# A nanobody interface on a bacterial alpha/beta hydrolase

The site on this bacterial alpha/beta hydrolase family protein poses a mixed chemical problem. A binder must cover nonpolar helix and strand residues while accommodating acidic side chains and backbone groups that otherwise bond to water. None of these nanobodies has been made or assayed, and every structure and binding outcome is computed.

Target sequence: MTDVIFVHGALVRDGAWWWRPTADLLEARAGLRSRALALPSCGETADPGRASDPASPRSAPAADAPPAPGLVEDAAALRRLLDDVEDDVVVVAHSYGGTVVAEAGRHPAVARLLLVSSYLPDVGATQASLLADEPDPVAIGDAGGGLLALEGHDAGSFGARFLQDADPVVQREAWSRVTGQSAGAFVTPTTAAGWQGVDSTYLVCADDRSTTPELQRRHAARATRSVELPTGHHPFVTRPDLVAEQVLARRS

Starting nanobody: QVQLQESGGGLVQAGGSLRLSCAASGHWRKILEVGWFRQAPGKEREFVGAIIWIIGLASYADSVKDRFTISRDNAKNTVYLEMNNLKPEDTAVYYCAANENFNPKDYKEDEWDYWGQGTQVTVSS

Predicted starting complex, target first:
């Protein structure tokens, strides 16, 4: 039985790590079972032998390798997970994860969306075009082999921008999970708007230094309702109590 | 409302290198993609390469792949074309172009919203 599905954001791996503090609270408080999607576009796969080398997560693939999975494959992975569950699931999506939810389309198993500093794009949008709405977008660049990577950061500057409300140990753990991601996640236009017609709560991260609260509020206006949190970009890590509260608030 | 200014053209010997710049001004924040085109004497304008401004992803025509590199500097609102191992057949007027929309895969010149004036590159043998 799966009550909650988590969809992580761009340029990170180890999806379950990001959601664990929130997943643990949901289990402890209400016995909720959850699954964390690992997005194919971030190099995560069901093959443990291929995905288990953390020493070189940003290594460029061989020139003759097949194209890396992109937005289409991320959305298909979400849809396959939804096909395996009973109805009445809450999908919790972070950042780029909302674009994955949009591309996955409407699914009868989804009862509600929780969108965390995320996007509710129209059909035809690309993640690149959504990022362009920022006055100072997060720097991303070509890492070769069809991959994009975060630019201009080290562990310290990453922590200051993306996790300023976390302690340094958490910041370093998060930094070790930043990875390359297929360009197809960013440049493939959406073909569906799976958030339309679904009950949703948008969590505005009011101290977010990567996705500005102003951009978040524009997307939040498209959700059924919104709540402002006094957090940076990752409340499910830094204030999992606030995220869990929102998952539980509308269970009935 | 967007102005593009190329610079950096000139005369260079075969095998040499040159860097062109395309500086954007005006309402440049609505630009999603910047491209480079070139026109040799008596030829039609041809695509050289393009970069998606926000994510720094570049693509190239086959004839210049591995020799040319496109990059950008967001602080200066500038796109660069680094041309290495230049050949006489690279002699052309080089133009930058910009688009408010994500460009189609064929990069036809009539699909671009804004154009610069061009800068001459001459490669001597």

Numbering is sequential along each chain rather than following an antibody scheme. Initially, the binder's CDR2 residues I54, I55 and L57 cover the nonpolar patch. In CDR1, L32 rests against target S129 and R29 hydrogen-bonds to the backbone of target P135. Framework R72 bonds to the target's I140 backbone and forms a salt bridge with its E151.

All replacements are in the binder. Each mutant is built from, and compared with, the parent sequence, meaning the best design so far.

## CDR1 and CDR2 over the nonpolar patch

R29W+L32Y+I55Y is predicted to bind far worse. It removes the arginine that bonds to target P135 and puts a tyrosine where I55 fits among target A128, I140, L148 and F186. Crowding is plausible, but the mutant cannot be placed reliably, and no single replacement can be blamed.

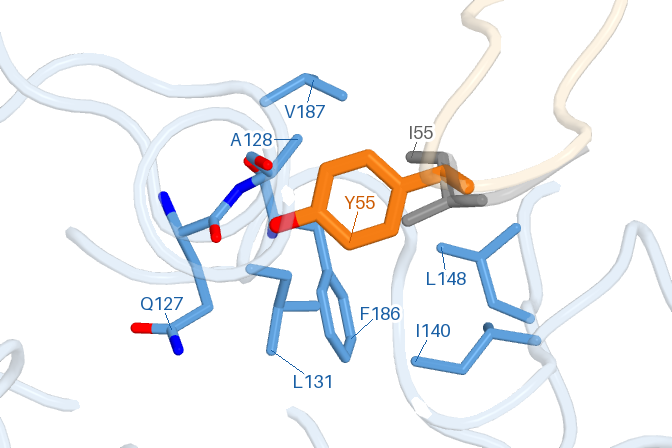
I55Y, overlaid on the parent's pose near target A128, I140, L148 and F186, with the old side chain gray, the new one orange and target residues blue. The close-ups each come from a single predicted structure, whose polar contacts are dashed; a bond that most other predictions lack is treated as absent in the text.

For R29S+I54V, predicted binding is far worse, with no dependable model of the complex. Serine is probably too short to reach the target's P135 backbone, while valine trims a side chain touching target A128, L131 and P137. This mutant cannot separate the two effects.

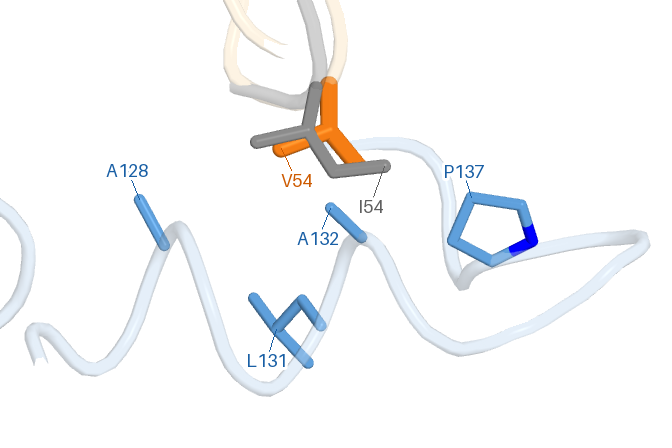
I54V beside target A128, L131, A132 and P137.

I54V+K108R is predicted to bind better and becomes the parent sequence. V54 keeps isoleucine's partners and adds target A132, suggesting a snugger fit against the helix. Position 108 in CDR3 makes no lasting contact with either side chain, although it may still contribute. Since valine is tolerated here, R29S is the likelier cause of the preceding loss.

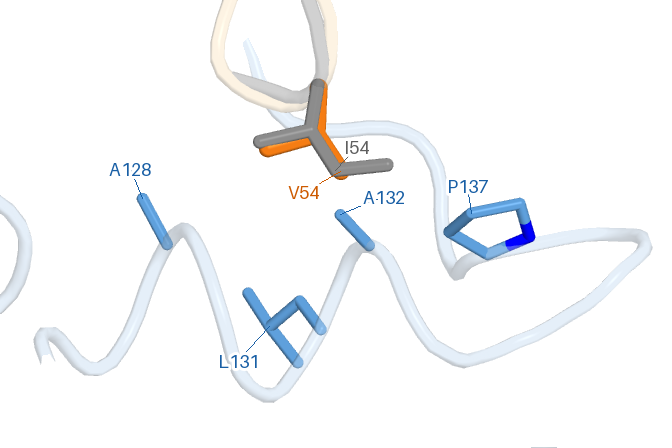
I54V with target A128, L131, A132 and P137.

L32F alone is predicted to bind far worse, so leucine stays. A rigid ring replaces the side chain touching target S129, and no trustworthy binding arrangement emerges. The ring may be hard to accommodate in this parent sequence, but the contacts do not reveal why.

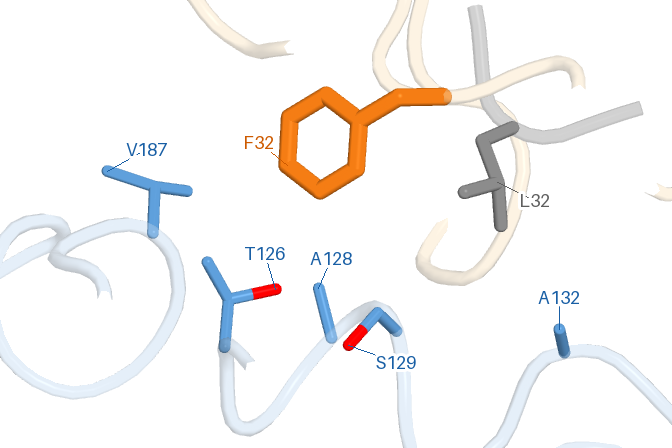
L32F near target T126, A128, S129, A132 and V187.

The mutant I52L+L57V is also predicted to bind far worse. In the parent sequence, CDR2 residue I52 grazes target A128 and V187, and L57 lies against target L148 and A183. The mutant's placement is uncertain, but because both replacements remain hydrophobic, branching or reach probably matters.

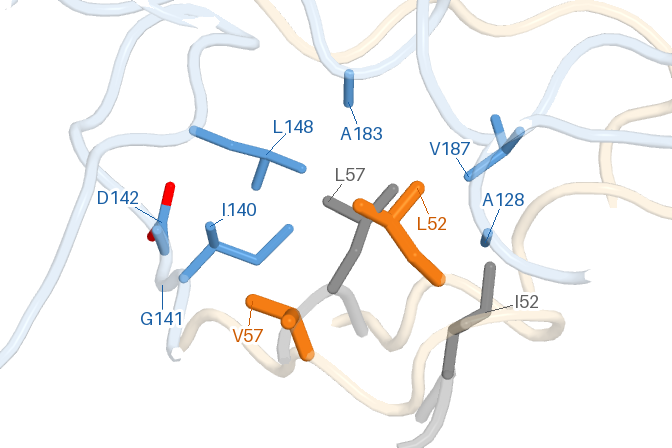
I52L+L57V among target A128, I140, L148, A183 and V187.

With I52A+I55E, the nanobody is predicted to bind far worse and finds no convincing position. Alanine shortens a side chain at the patch's margin, while glutamate would put a charge among target I140, L148 and F186. Burying that carboxylate without a partner is a likely cost.

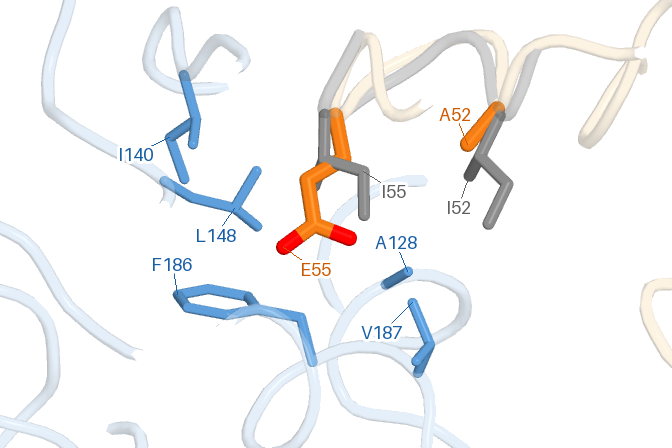
I52A+I55E, overlaid on the parent's pose, with target A128, I140, L148, F186 and V187.

## CDR3 at the edge of the site

P104V is predicted to bind about as well as the parent sequence and is not kept. Proline has no persistent target contact here, and valine only brushes target V187, apparently too lightly to matter.

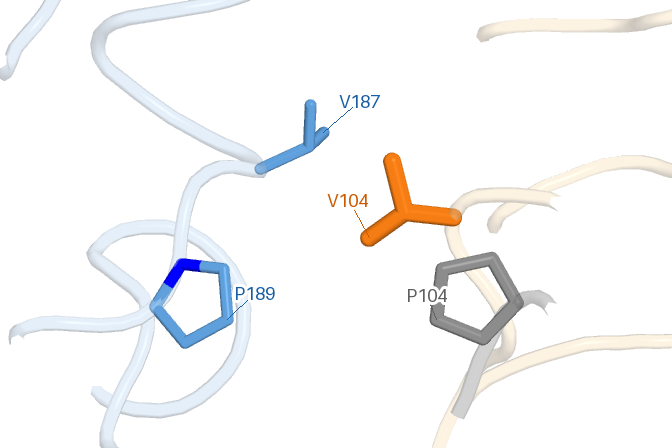
P104V near target V187 and P189, with the parent overlaid on the mutant's pose.

F102K is predicted to bind better and is carried forward. Phenylalanine lies against target T126 and V187, whereas lysine holds no regular contact, so the contacts do not explain the gain. A positive charge may suit this acidic target, although no salt bridge appears for it in this model.

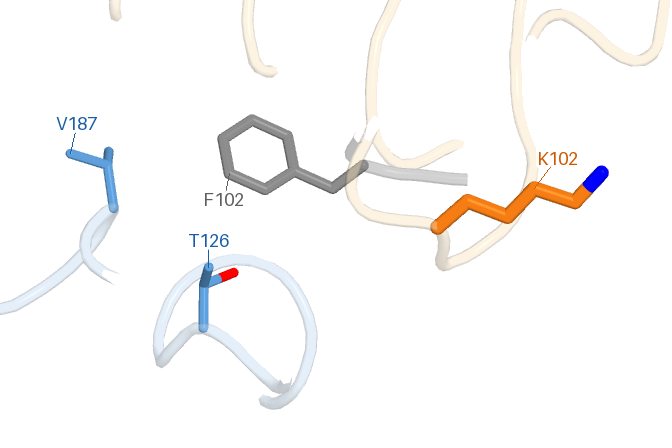
F102K beside target T126 and V187.

## The target helix and neighboring strands

For L32V+I52D, binding is predicted to be far worse, and the complex is poorly defined. L32 now touches target A128 and S129, which valine may struggle to reach. Aspartate would bring a charge beside nonpolar target A128 and V187. Either could account for the loss.

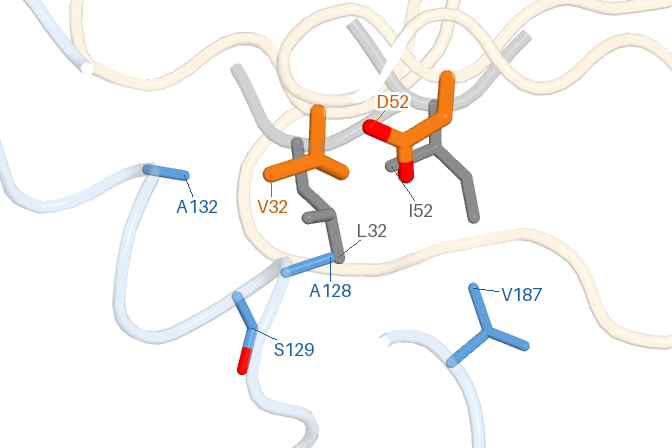
L32V+I52D with target A128, S129, A132 and V187.

R29V+I55S+L57R is predicted to bind far worse, with no reliable placement. Valine cannot make arginine's hydrogen bond to target P135, serine offers little to the nonpolar cluster around binder I55, and arginine brings charge to the position covering target L148. Several costs probably combine.

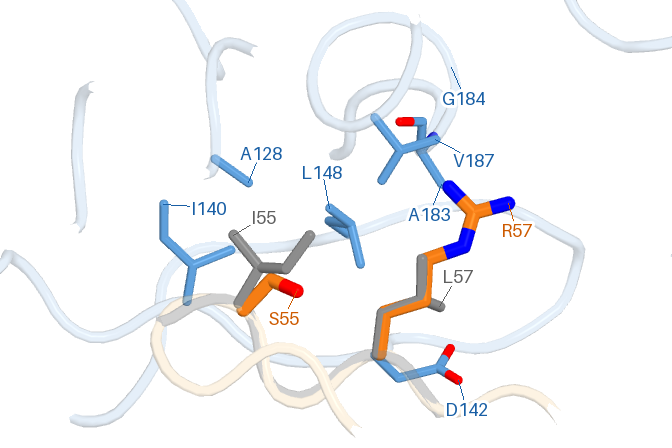
I55S+L57R, overlaid on the parent's pose, near target A128, I140, D142, L148 and A183.

L32F, made in the current parent sequence, is predicted to bind better and is kept. The ring retains leucine's contacts with target A128 and S129 and extends along the helix to A132. Binder K102 also comes to rest against target S129. Only F102K distinguishes this mutant from the earlier L32F mutant, so the outcome depends on position 102. Perhaps two phenylalanines compete for room beside the helix, whereas flexible lysine gives way.

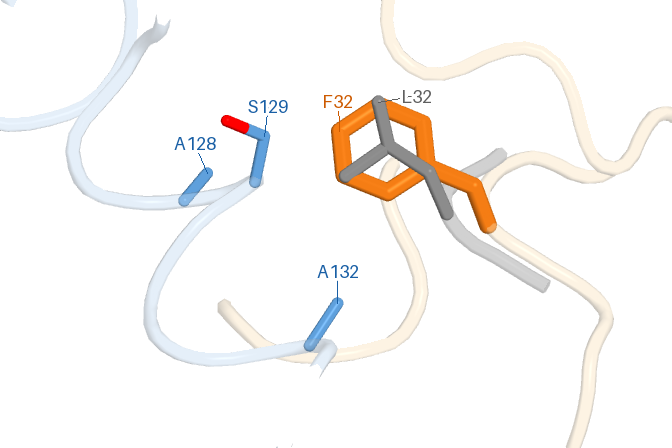
L32F against target A128, S129 and A132.

V54R is predicted to bind worse, and valine remains. Arginine keeps contact with target L131, A132 and P137 and adds a hydrogen bond to the L131 backbone. However, binder positions 54 and 55 both lose target A128. The new bond apparently does not repay the disturbed packing.

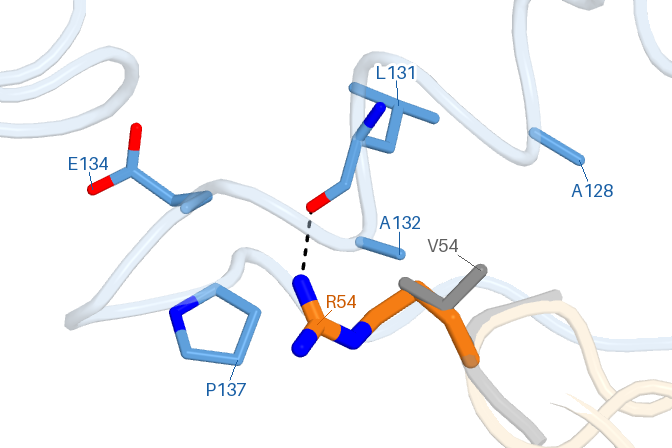
V54R with target A128, L131, A132, E134 and P137.

Predicted binding is far worse for V54P+I55V. Proline retains only target A132, giving up A128, L131 and P137. V55 keeps isoleucine's partners, and binder L57 gains target V187. This points toward proline, which may also distort CDR2, though the replacements are not examined separately.

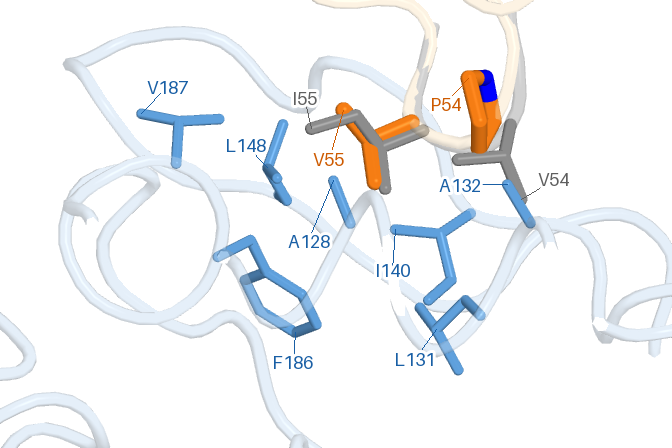
V54P+I55V among target A128, L131, A132, I140, L148 and F186.

## The hydrophobic center and its surrounding loops

P104V, repeated in this parent sequence, leaves predicted binding essentially unchanged. Proline now touches target P189, while valine has no consistent partner, suggesting that this peripheral contact is worth little. Proline stays.

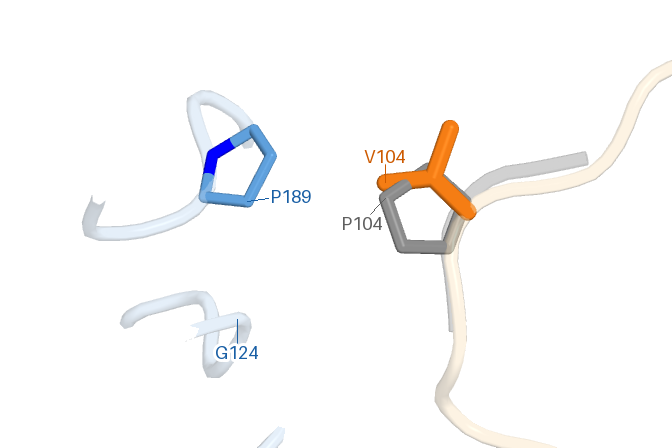
P104V near target G124 and P189.

F32W+I52L+I55H is predicted to bind far worse, and its position on the target is unresolved. Tryptophan enlarges the ring lying along target A128, S129 and A132, leucine shifts the branching near target V187, and histidine brings a polar ring toward target I140 and F186. Any of these could spoil the fit.

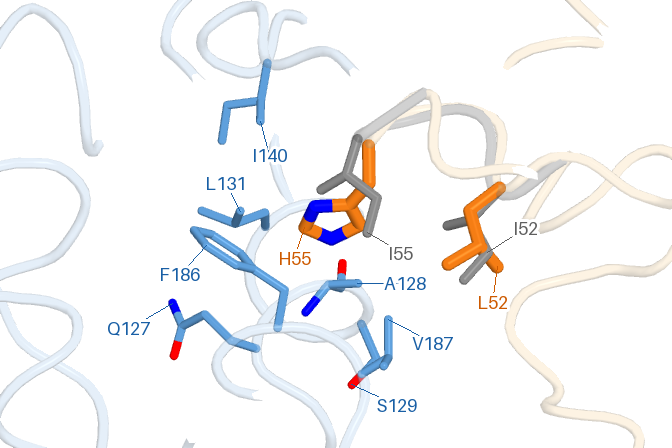
I52L+I55H, overlaid on the parent's pose, with target A128, L131, I140, F186 and V187.

W28T+W53M+W112F is predicted to bind better and is adopted. These positions, in CDR1, CDR2 and CDR3 respectively, make no sustained target contact before or after. Elsewhere, binder N103 gains a hydrogen bond to the backbone of target G124. Removing bulky tryptophans may let the loops settle differently, but the gain cannot be assigned to one replacement.

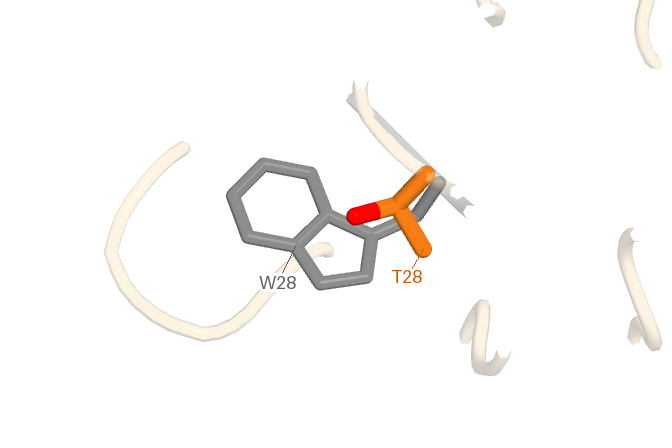
W28T, with no target residue close enough to be drawn.

## The whole interface

The best design carries W28T+L32F+W53M+I54V+F102K+K108R+W112F. It is predicted to bind far better than the starting nanobody, and its interface is modelled with confidence.

Final sequence: QVQLQESGGGLVQAGGSLRLSCAASGHTRKIFEVGWFRQAPGKEREFVGAIIMVIGLASYADSVKDRFTISRDNAKNTVYLEMNNLKPEDTAVYYCAANENKNPKDYREDEFDYWGQGTQVTVSS

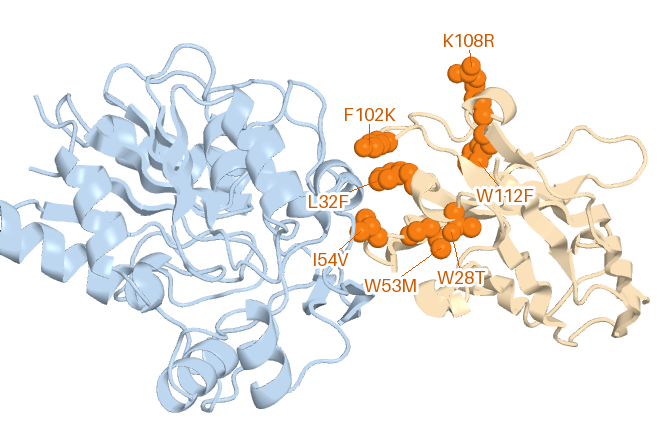
The final complex, with the target pale blue, the binder pale orange and side chains that differ from the start as orange spheres.

The predictions favor an aliphatic center in CDR2. Binder V54 fits against target A128, L131, A132 and P137, binder I55 against target A128, I140, L148 and F186, and binder L57 against target L148 and A183. Beside them, F32 covers the target helix, and is favored with lysine at binder position 102 but disfavored with phenylalanine there.

Polar side chains border this center. R29 bonds to the backbone of target E134 and P135, N103 to that of target G124, and K102 forms a salt bridge with target D133. R72 retains its bonds to target I140 and E151. Neither R72 nor N103 is varied, so their value is inferred from contacts alone.

The predictions argue against arginine at binder position 54. With less certainty, because the replacements come in combinations, they also disfavor losing R29, proline at 54, polar, charged or aromatic residues at 55, and changes to I52 or L57.